The target is a bacterial MarR family transcriptional regulator.

Target sequence: MKRKTDHPPEIEPIQDKSRVEPPTATQAAAKEPVLAVMRELVRTYQAFYTYDEEHIRQLGLTVPQFDVICTLGNTPGMMMGQIAEKTLVTKGTLTGIVDRLEKKGLVRREVPPDNRRCFIVVLTVDGERVFEEVFPAHIAYMKERLSSLSHEEMQYIQRSLIRLREFF

Starting nanobody, numbered sequentially along its chain: QVQLQESGGGLVQAGGSLRLSCKASGITVSDYIMTWYRQAPGKERELVALILANGFTNTVDSVKGRFTISRDNVQNTVYLEMNNLKPEDTAVYYCNAYDPTKAVNYWGQGTQVTVSS

Folding the sequences together gives this model.
């Protein structure tokens, strides 16, 4: 947790023009451009999450529940691995989220007739009703915050984020 | 000109029941997400139950099975049926109407519920 500011050396009683103090390893690391990029990535996610969660909470859902419902919307259903790939929910926590949504009557598990070794998760009728109301509302909420960005700006940001994601 | 008026609060013994009402004017309750919130002394206001415009309802786990939200579109009124009340349910209960496309909230003035042991 070292906060850095550059500070120049102090002069001792004997003048010595040859005394130049190089930056420490931590001071040099703190100035690396990669740190600024990673910091802004984290700050952007935190700001997005705060704005996102506020709206989703007012819809009576947790962020993971909303993510799963919207991922399943406009689909015939999908396997748990597919849901994990398309959401921010890890496979380890996804089972619990689906269990809770199933208890709410919003999703159900099905075993396809021609593939007994796996199951898919689908929205119920009530799940479809929830999706049909909350998804357009959330998109409108996001559009409101981003309304001052031009299409060109949005495309530039999107391309930059895709490029960054490719390194991980 | 939007007004939400809560009623039905009061003092009740633990294990008892109350029905809260939220009469709306200036809006149509079936066009909004209607929500009951509550705020106990010294605590943050918390969502208790909601009903979406399409009629789907949801309640928080702490009151699931005890509280039921419903809507009467003819009376333009939203209800909260509260059964098996506990002292921890003591709070001021607020009605909220939310238009998610305009991001606008309307609030009632609240009604006090006190559950004695």
């Amino acid at each position: 947790m070292k906060r850095k500011t550059d500070h120049p050396p102090e002069i001792e009683p004997i003048q010595d023009k040859s005394r130049v103090e190089p930056p420490t390893a931590t001071q040099a690391a703190a100035k690396e451009p990669v740190l600024a990029v990673m910091r802004e990535l984290v700050r952007t996610y935190q700001a997005f999450y705060t704005y996102d969660e506020e709206h989703i909470r007012q819809l009576g859902l947790t962020v993971p529940q909303f993510d799963v419902i919207c991922t399943l919307g406009n689909t015939p259903g999908m396997m748990m691995g597919q849901i994990a790939e398309k959401t921010l929910v890890t496979k380890g926590t996804l089972t619990g989220i689906v269990d809770r949504l199933e208890k709410k009557g919003l999703v159900r598990r099905e075993v396809p007739p021609d593939n007994r070794r796996c199951f898919i998760v689908v929205l119920t009728v009530d799940g479809e009703r929830v999706f049909e109301e909350v998804f357009p509302a959330h998109i409108a909420y996001m559009k409101e915050r981003l309304s001052s960005l031009s299409h060109e700006e949005m495309q530039y940001i999107q391309r930059s984020l895709i490029r960054l994601r490719e390194f991980f | 000109q939007v007004q939400l008026q809560e009623s039905g609060g009061g003092l009740v013994q633990a294990g008892g029941s109350l029905r809260l009402s939220c009469k709306a004017s200036g809006i149509t309750v079936s066009d909004y997400i209607m929500t009951w919130y509550r705020q106990a002394p010294g605590k943050e206001r918390e969502l208790v139950a909601l009903i979406l415009a399409n009629g789907f309802t949801n309640t928080v786990d702490s009151v699931k099975g005890r509280f039921t939200i419903s809507r009467d579109n003819v009376q333009n009124t939203v209800y909260l049926e509260m059964n098996n009340l506990k002292p921890e349910d003591t709070a001021v209960y607020y009605c909220n109407a939310y238009d998610p496309t305009k991001a606008v909230n309307y609030w009632g003035q609240g009604t006090q519920v006190t559950v004695s042991s």

All structures and binding effects described here are computed, not measured.

## Design 1: N105->Y

Binder N105, in CDR3, hydrogen-bonds to target Q58. Is N105->Y a gain, a loss or neutral for predicted binding?

Result: A large loss, so the starting design stays. No reliable pose emerges. Tyrosine may be too bulky to reproduce asparagine's polar contact.

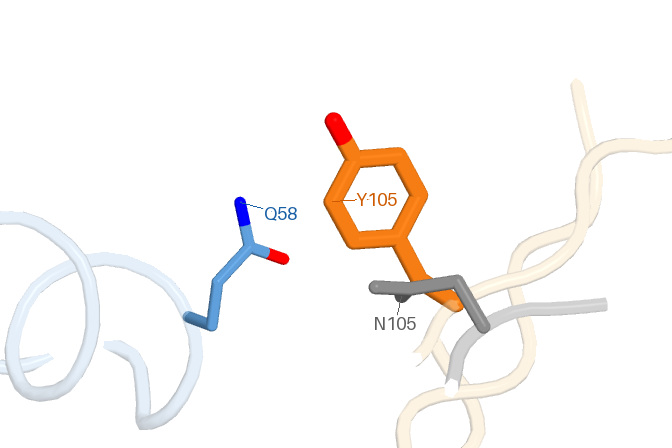
N105->Y beside target Q58, with the old side chain gray, the new one orange and the target blue. Here and below, any dashes link polar atoms that lie close in one sampled model; the text counts only contacts that most of the models share.

## Design 2: A53->R

Binder A53, in CDR2, hydrogen-bonds through its backbone to target E133. Should A53->R be expected to gain binding?

Result: Yes, predicted binding improves, and R53 is carried forward. It lies against target E133 and forms a salt bridge, which likely outweighs the loss of binder N54's backbone bond to that glutamate.

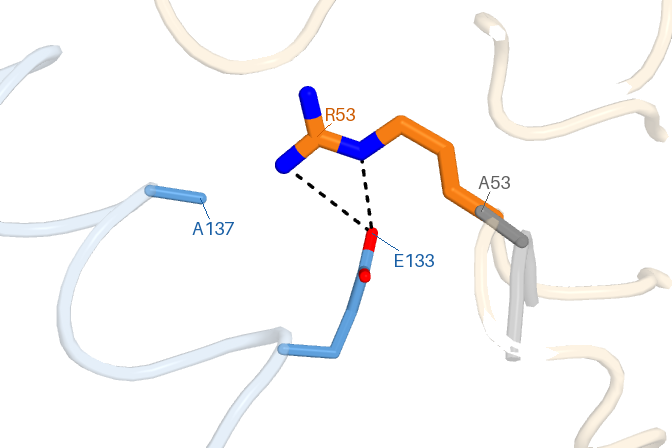
A53->R with target E133 and A137.

## Design 3: R53->N + F56->L + Y98->L

Binder R53 pairs with target E133, F56 (CDR2) rests on target L106, D126 and V130, and Y98 (CDR3) on target H55 and Q58. Are these substitutions favourable for predicted binding?

Result: No, strongly unfavourable, with no dependable pose. Losing a charge pair and two rings plausibly weakens the interface, but no single substitution can be blamed.

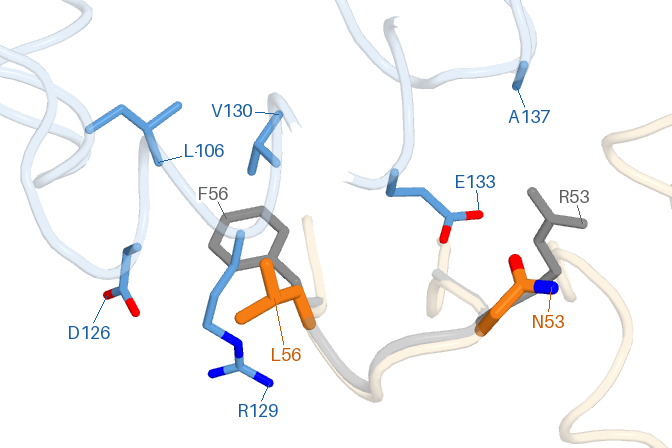
F56->L and R53->N overlaid on the earlier pose, near target L106, D126, V130 and E133.

## Design 4: F56->L + N58->V + P100->V

Binder F56 covers target L106, D126 and V130, while N58 (CDR2) hydrogen-bonds to target K104 and the G60 backbone. Binder P100 (CDR3) meets target A137 and bonds through its backbone to target H55. Is the prediction gain, loss or neutral?

Result: A large loss, without a trustworthy pose. Valine cannot make asparagine's side-chain bonds, though the missing aromatic ring or proline's rigidity could also matter.

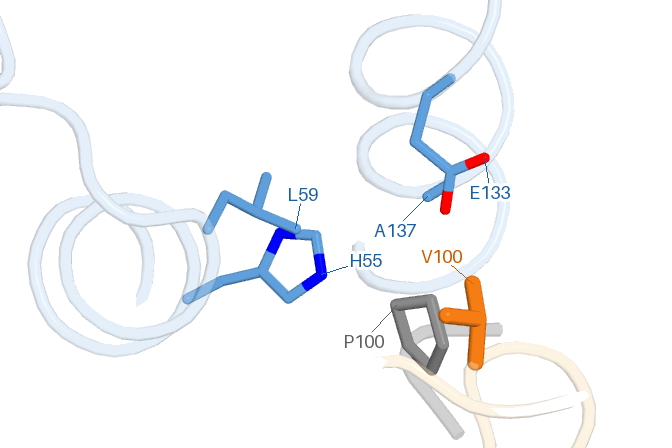
P100->V overlaid on the earlier pose, near target H55, L59, E133 and A137.

## Design 5: Y98->S

Binder Y98 lies against target H55 and Q58. Does Y98->S count as a predicted gain of binding?

Result: No, predicted binding falls sharply, and the pose is uncertain. Serine is probably too small to cover this stretch of target helix.

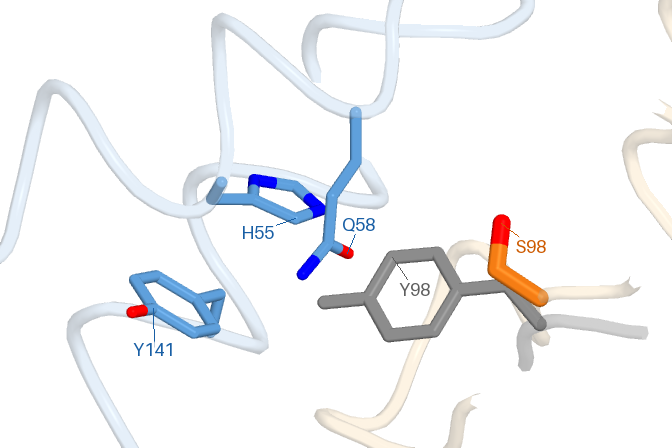
Y98->S with target H55, Q58 and Y141.

## Design 6: T101->D

Binder T101, in CDR3, only grazes target A137, A140 and Y141. Could T101->D be a favourable change?

Result: Yes, it is predicted to be favourable, and D101 joins R53 in the best design so far. Aspartate brushes the same residues just as lightly, so the contacts do not explain the gain.

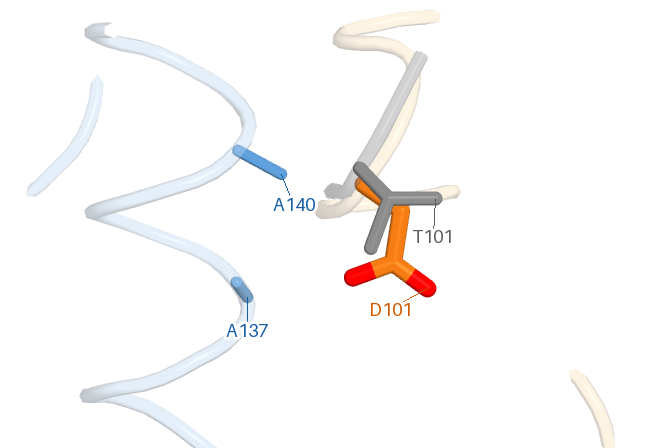
T101->D with target A137 and A140.

## Design 7: L52->I

Binder L52, in CDR2, sits against target V130 and E133. Which label fits L52->I: gain, loss or neutral?

Result: A large predicted loss, with no settled pose. Isoleucine is similarly hydrophobic, so its branch near the backbone may fit poorly.

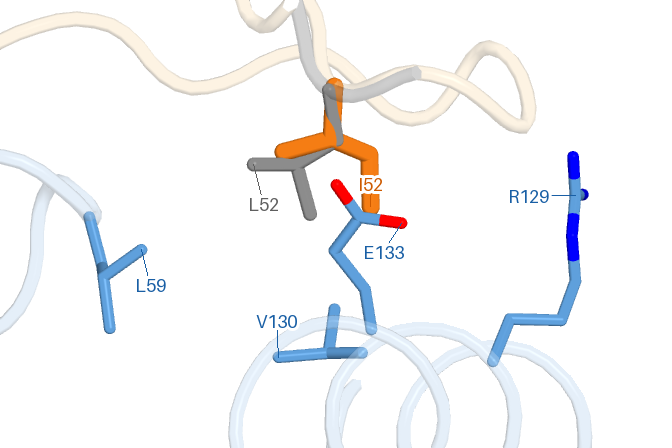
L52->I with target L59, R129, V130 and E133.

## Design 8: G55->R

Binder G55, in CDR2, makes only glancing contact with target R129. Should G55->R be considered a gain-of-binding variant?

Result: No, predicted binding is much worse. The arginine finds no lasting partner, although binder R53 gains a backbone hydrogen bond to target E133 and binder Y98 a hydrogen bond to target Q58. The loop may need glycine's flexibility, or target R129 may repel the added charge.

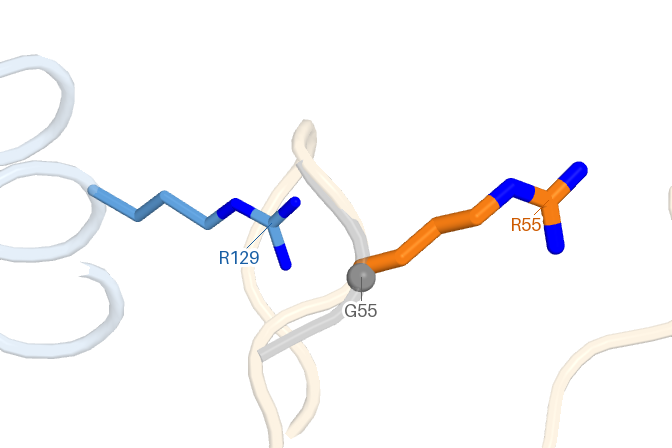
G55->R with target R129.

## Design 9: I33->Y + L52->I + D101->W

Binder I33 (CDR1) skims target Q58, L59 and E133. Binder L52 contacts target V130 and E133, and binder D101 grazes target A137, A140 and Y141. Is this combination favourable?

Result: No, it is predicted to be strongly unfavourable. Y33 meets target L59 and E133, hydrogen-bonding to the latter, and W101 covers target P136, A137 and A140. Binder K64 also bonds to target K103's backbone. However, I52 loses target V130, and binder P100 loses its bond to target H55. Design 7 makes L52->I a likely contributor.

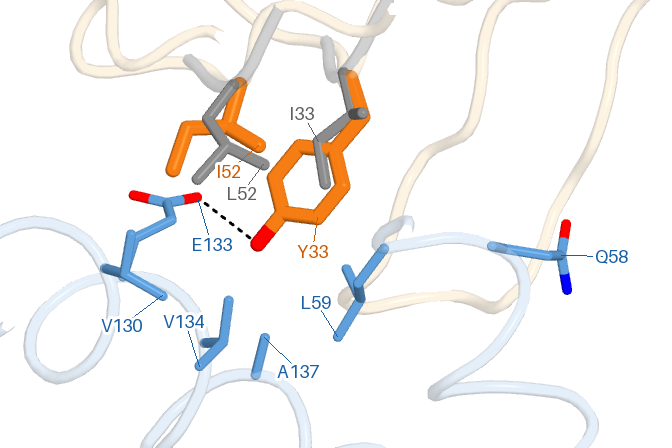
I33->Y and L52->I with target Q58, L59, V130 and E133.

## Design 10: L50->V + F56->Q + Y98->D

Binder L50 (CDR2) touches target L59 and G60, F56 touches target L106, D126 and V130, and Y98 touches target H55 and Q58. Is this variant a gain, a loss or neutral?

Result: A large predicted loss, and no credible pose. All three substitutions remove nonpolar surface, which probably undermines packing.

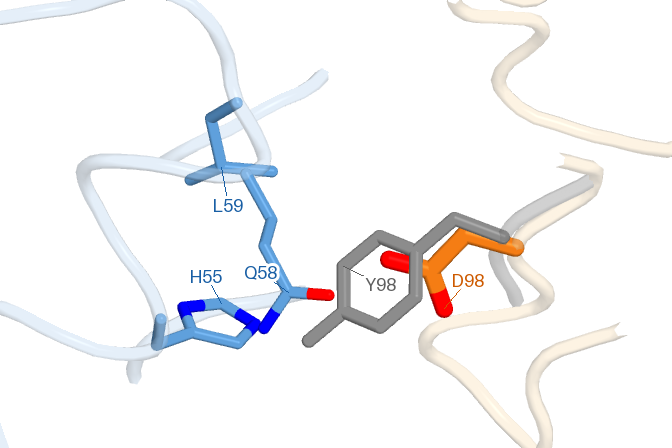
Y98->D overlaid on the earlier pose, near target H55, Q58 and L59.

## Design 11: L52->D

Binder L52 rests on target V130 and E133. Would L52->D be expected to gain binding?

Result: No, modelled binding drops steeply, and the binder cannot be placed reliably. Aspartate likely suits neither the nonpolar valine nor the like-charged glutamate.

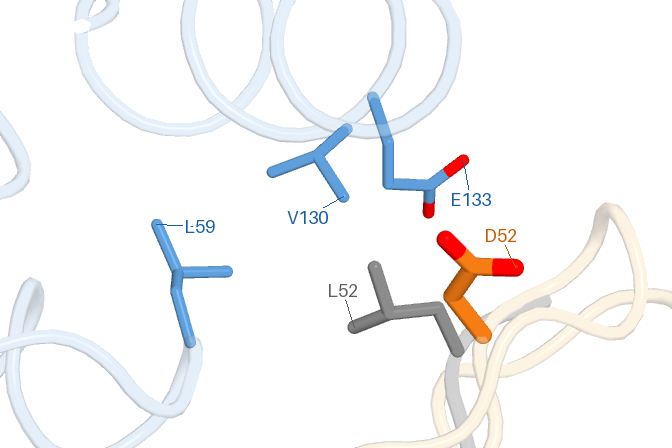
L52->D with target L59, V130 and E133.

## Design 12: L52->F + N54->S + A103->N

Binder L52 contacts target V130 and E133, N54 (CDR2) hydrogen-bonds with target R129, and A103 (CDR3) leans on target Y141. Would you call these substitutions favourable?

Result: Yes, predicted binding improves, and all three are carried forward. F52 keeps leucine's partners and adds target L59 and V134. S54 bonds through its backbone to target E133 instead of R129, and N103 keeps target Y141 while hydrogen-bonding to target Q58.

Elsewhere, binder L47 meets target G60, and binder R53 and Y98 add hydrogen bonds to target E133 and Q58, respectively. Fuller packing and new polar contacts may both help, but their shares cannot be separated.

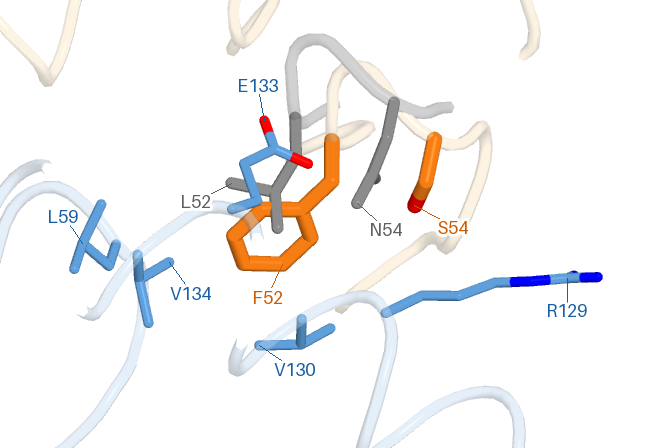
L52->F and N54->S with target L59, R129, V130, E133 and V134.

## Design 13: S54->T + Y98->F + N103->L

Binder S54 bonds through its backbone to target E133. Binder Y98 and N103 both hydrogen-bond to target Q58, and lie against target Q58 and Y141, respectively. Is the expected effect gain, loss or neutral?

Result: A large predicted loss. F98 and L103 keep their packing but lose the hydrogen bonds, and T54 merely brushes target R129 and E133. Losing these polar contacts together is the likely cost.

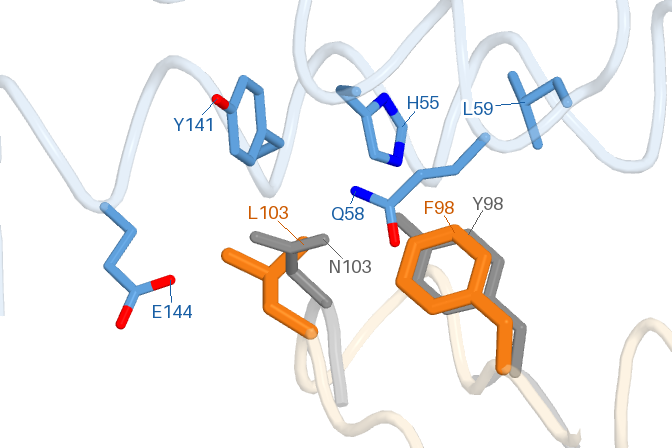
Y98->F and N103->L with target H55, Q58 and Y141.

## Design 14: Y98->L

Binder Y98 presses against target Q58 and hydrogen-bonds to it. Is Y98->L alone a gain-of-binding variant?

Result: No, predicted binding is about the same, and the best design so far keeps Y98. Leucine still touches target Q58, and binder I33 gains contact with target E133. In this background, nonpolar bulk seems sufficient without the hydrogen bond.

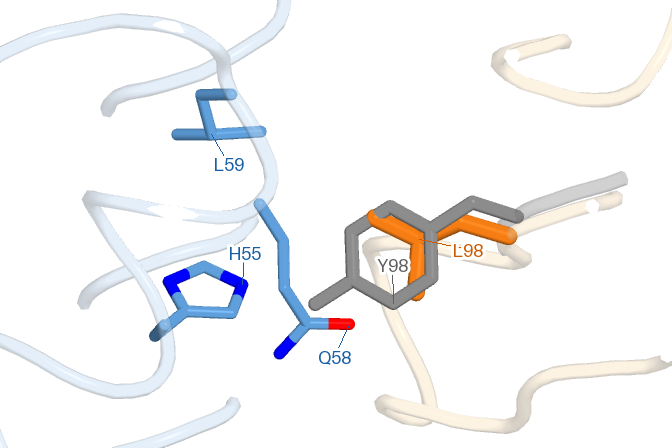
Y98->L with target H55, Q58 and L59.

## Design 15: N58->K

Binder N58 hydrogen-bonds to target K104 and the backbone of target G60. Is N58->K favourable for predicted binding?

Result: No, strongly unfavourable, with no convincing pose. Lysine is probably too long for the backbone bond and may be repelled by target K104.

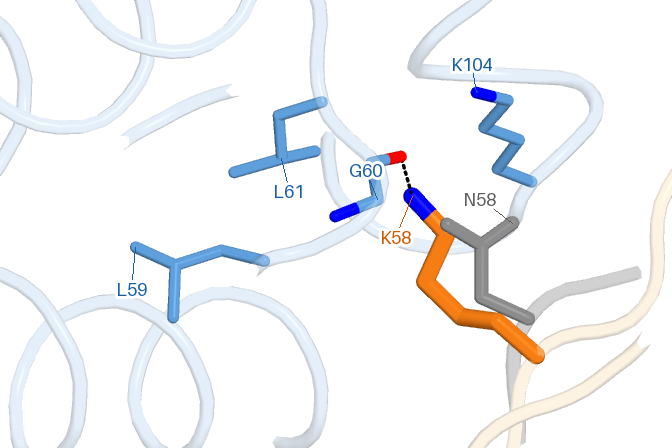
N58->K with target L59, G60, L61 and K104.

## What this target wants

The best design overall carries L52->F + A53->R + N54->S + T101->D + A103->N. It is predicted to bind far better than the start, with a confidently modelled interface.

Final sequence: QVQLQESGGGLVQAGGSLRLSCKASGITVSDYIMTWYRQAPGKERELVALIFRSGFTNTVDSVKGRFTISRDNVQNTVYLEMNNLKPEDTAVYYCNAYDPDKNVNYWGQGTQVTVSS

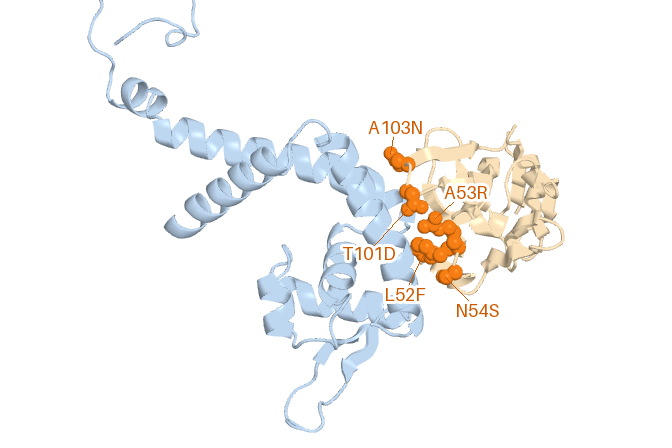
The final complex, with the target pale blue, the binder pale orange and the substituted side chains as orange spheres.

In CDR2, the predictions favour a hydrophobic core of binder L50, F52 and F56 over target L59, L106, V130 and V134, although positions 50 and 56 are only changed in combinations. Around it, they favour a positive R53 against target E133 and a short, polar N58 bonding to target G60 and K104. Framework D61 adds a salt bridge to target R100.

In CDR3, they favour hydrogen-bonding side chains at binder 103 and 105 facing target Q58, a sizeable residue such as tyrosine or leucine at 98, and, for unclear reasons, aspartate at 101.

They argue against isoleucine or aspartate at binder 52, arginine at 55, lysine at 58, serine at 98 and tyrosine at 105, and against removing several packing groups or hydrogen bonds at once.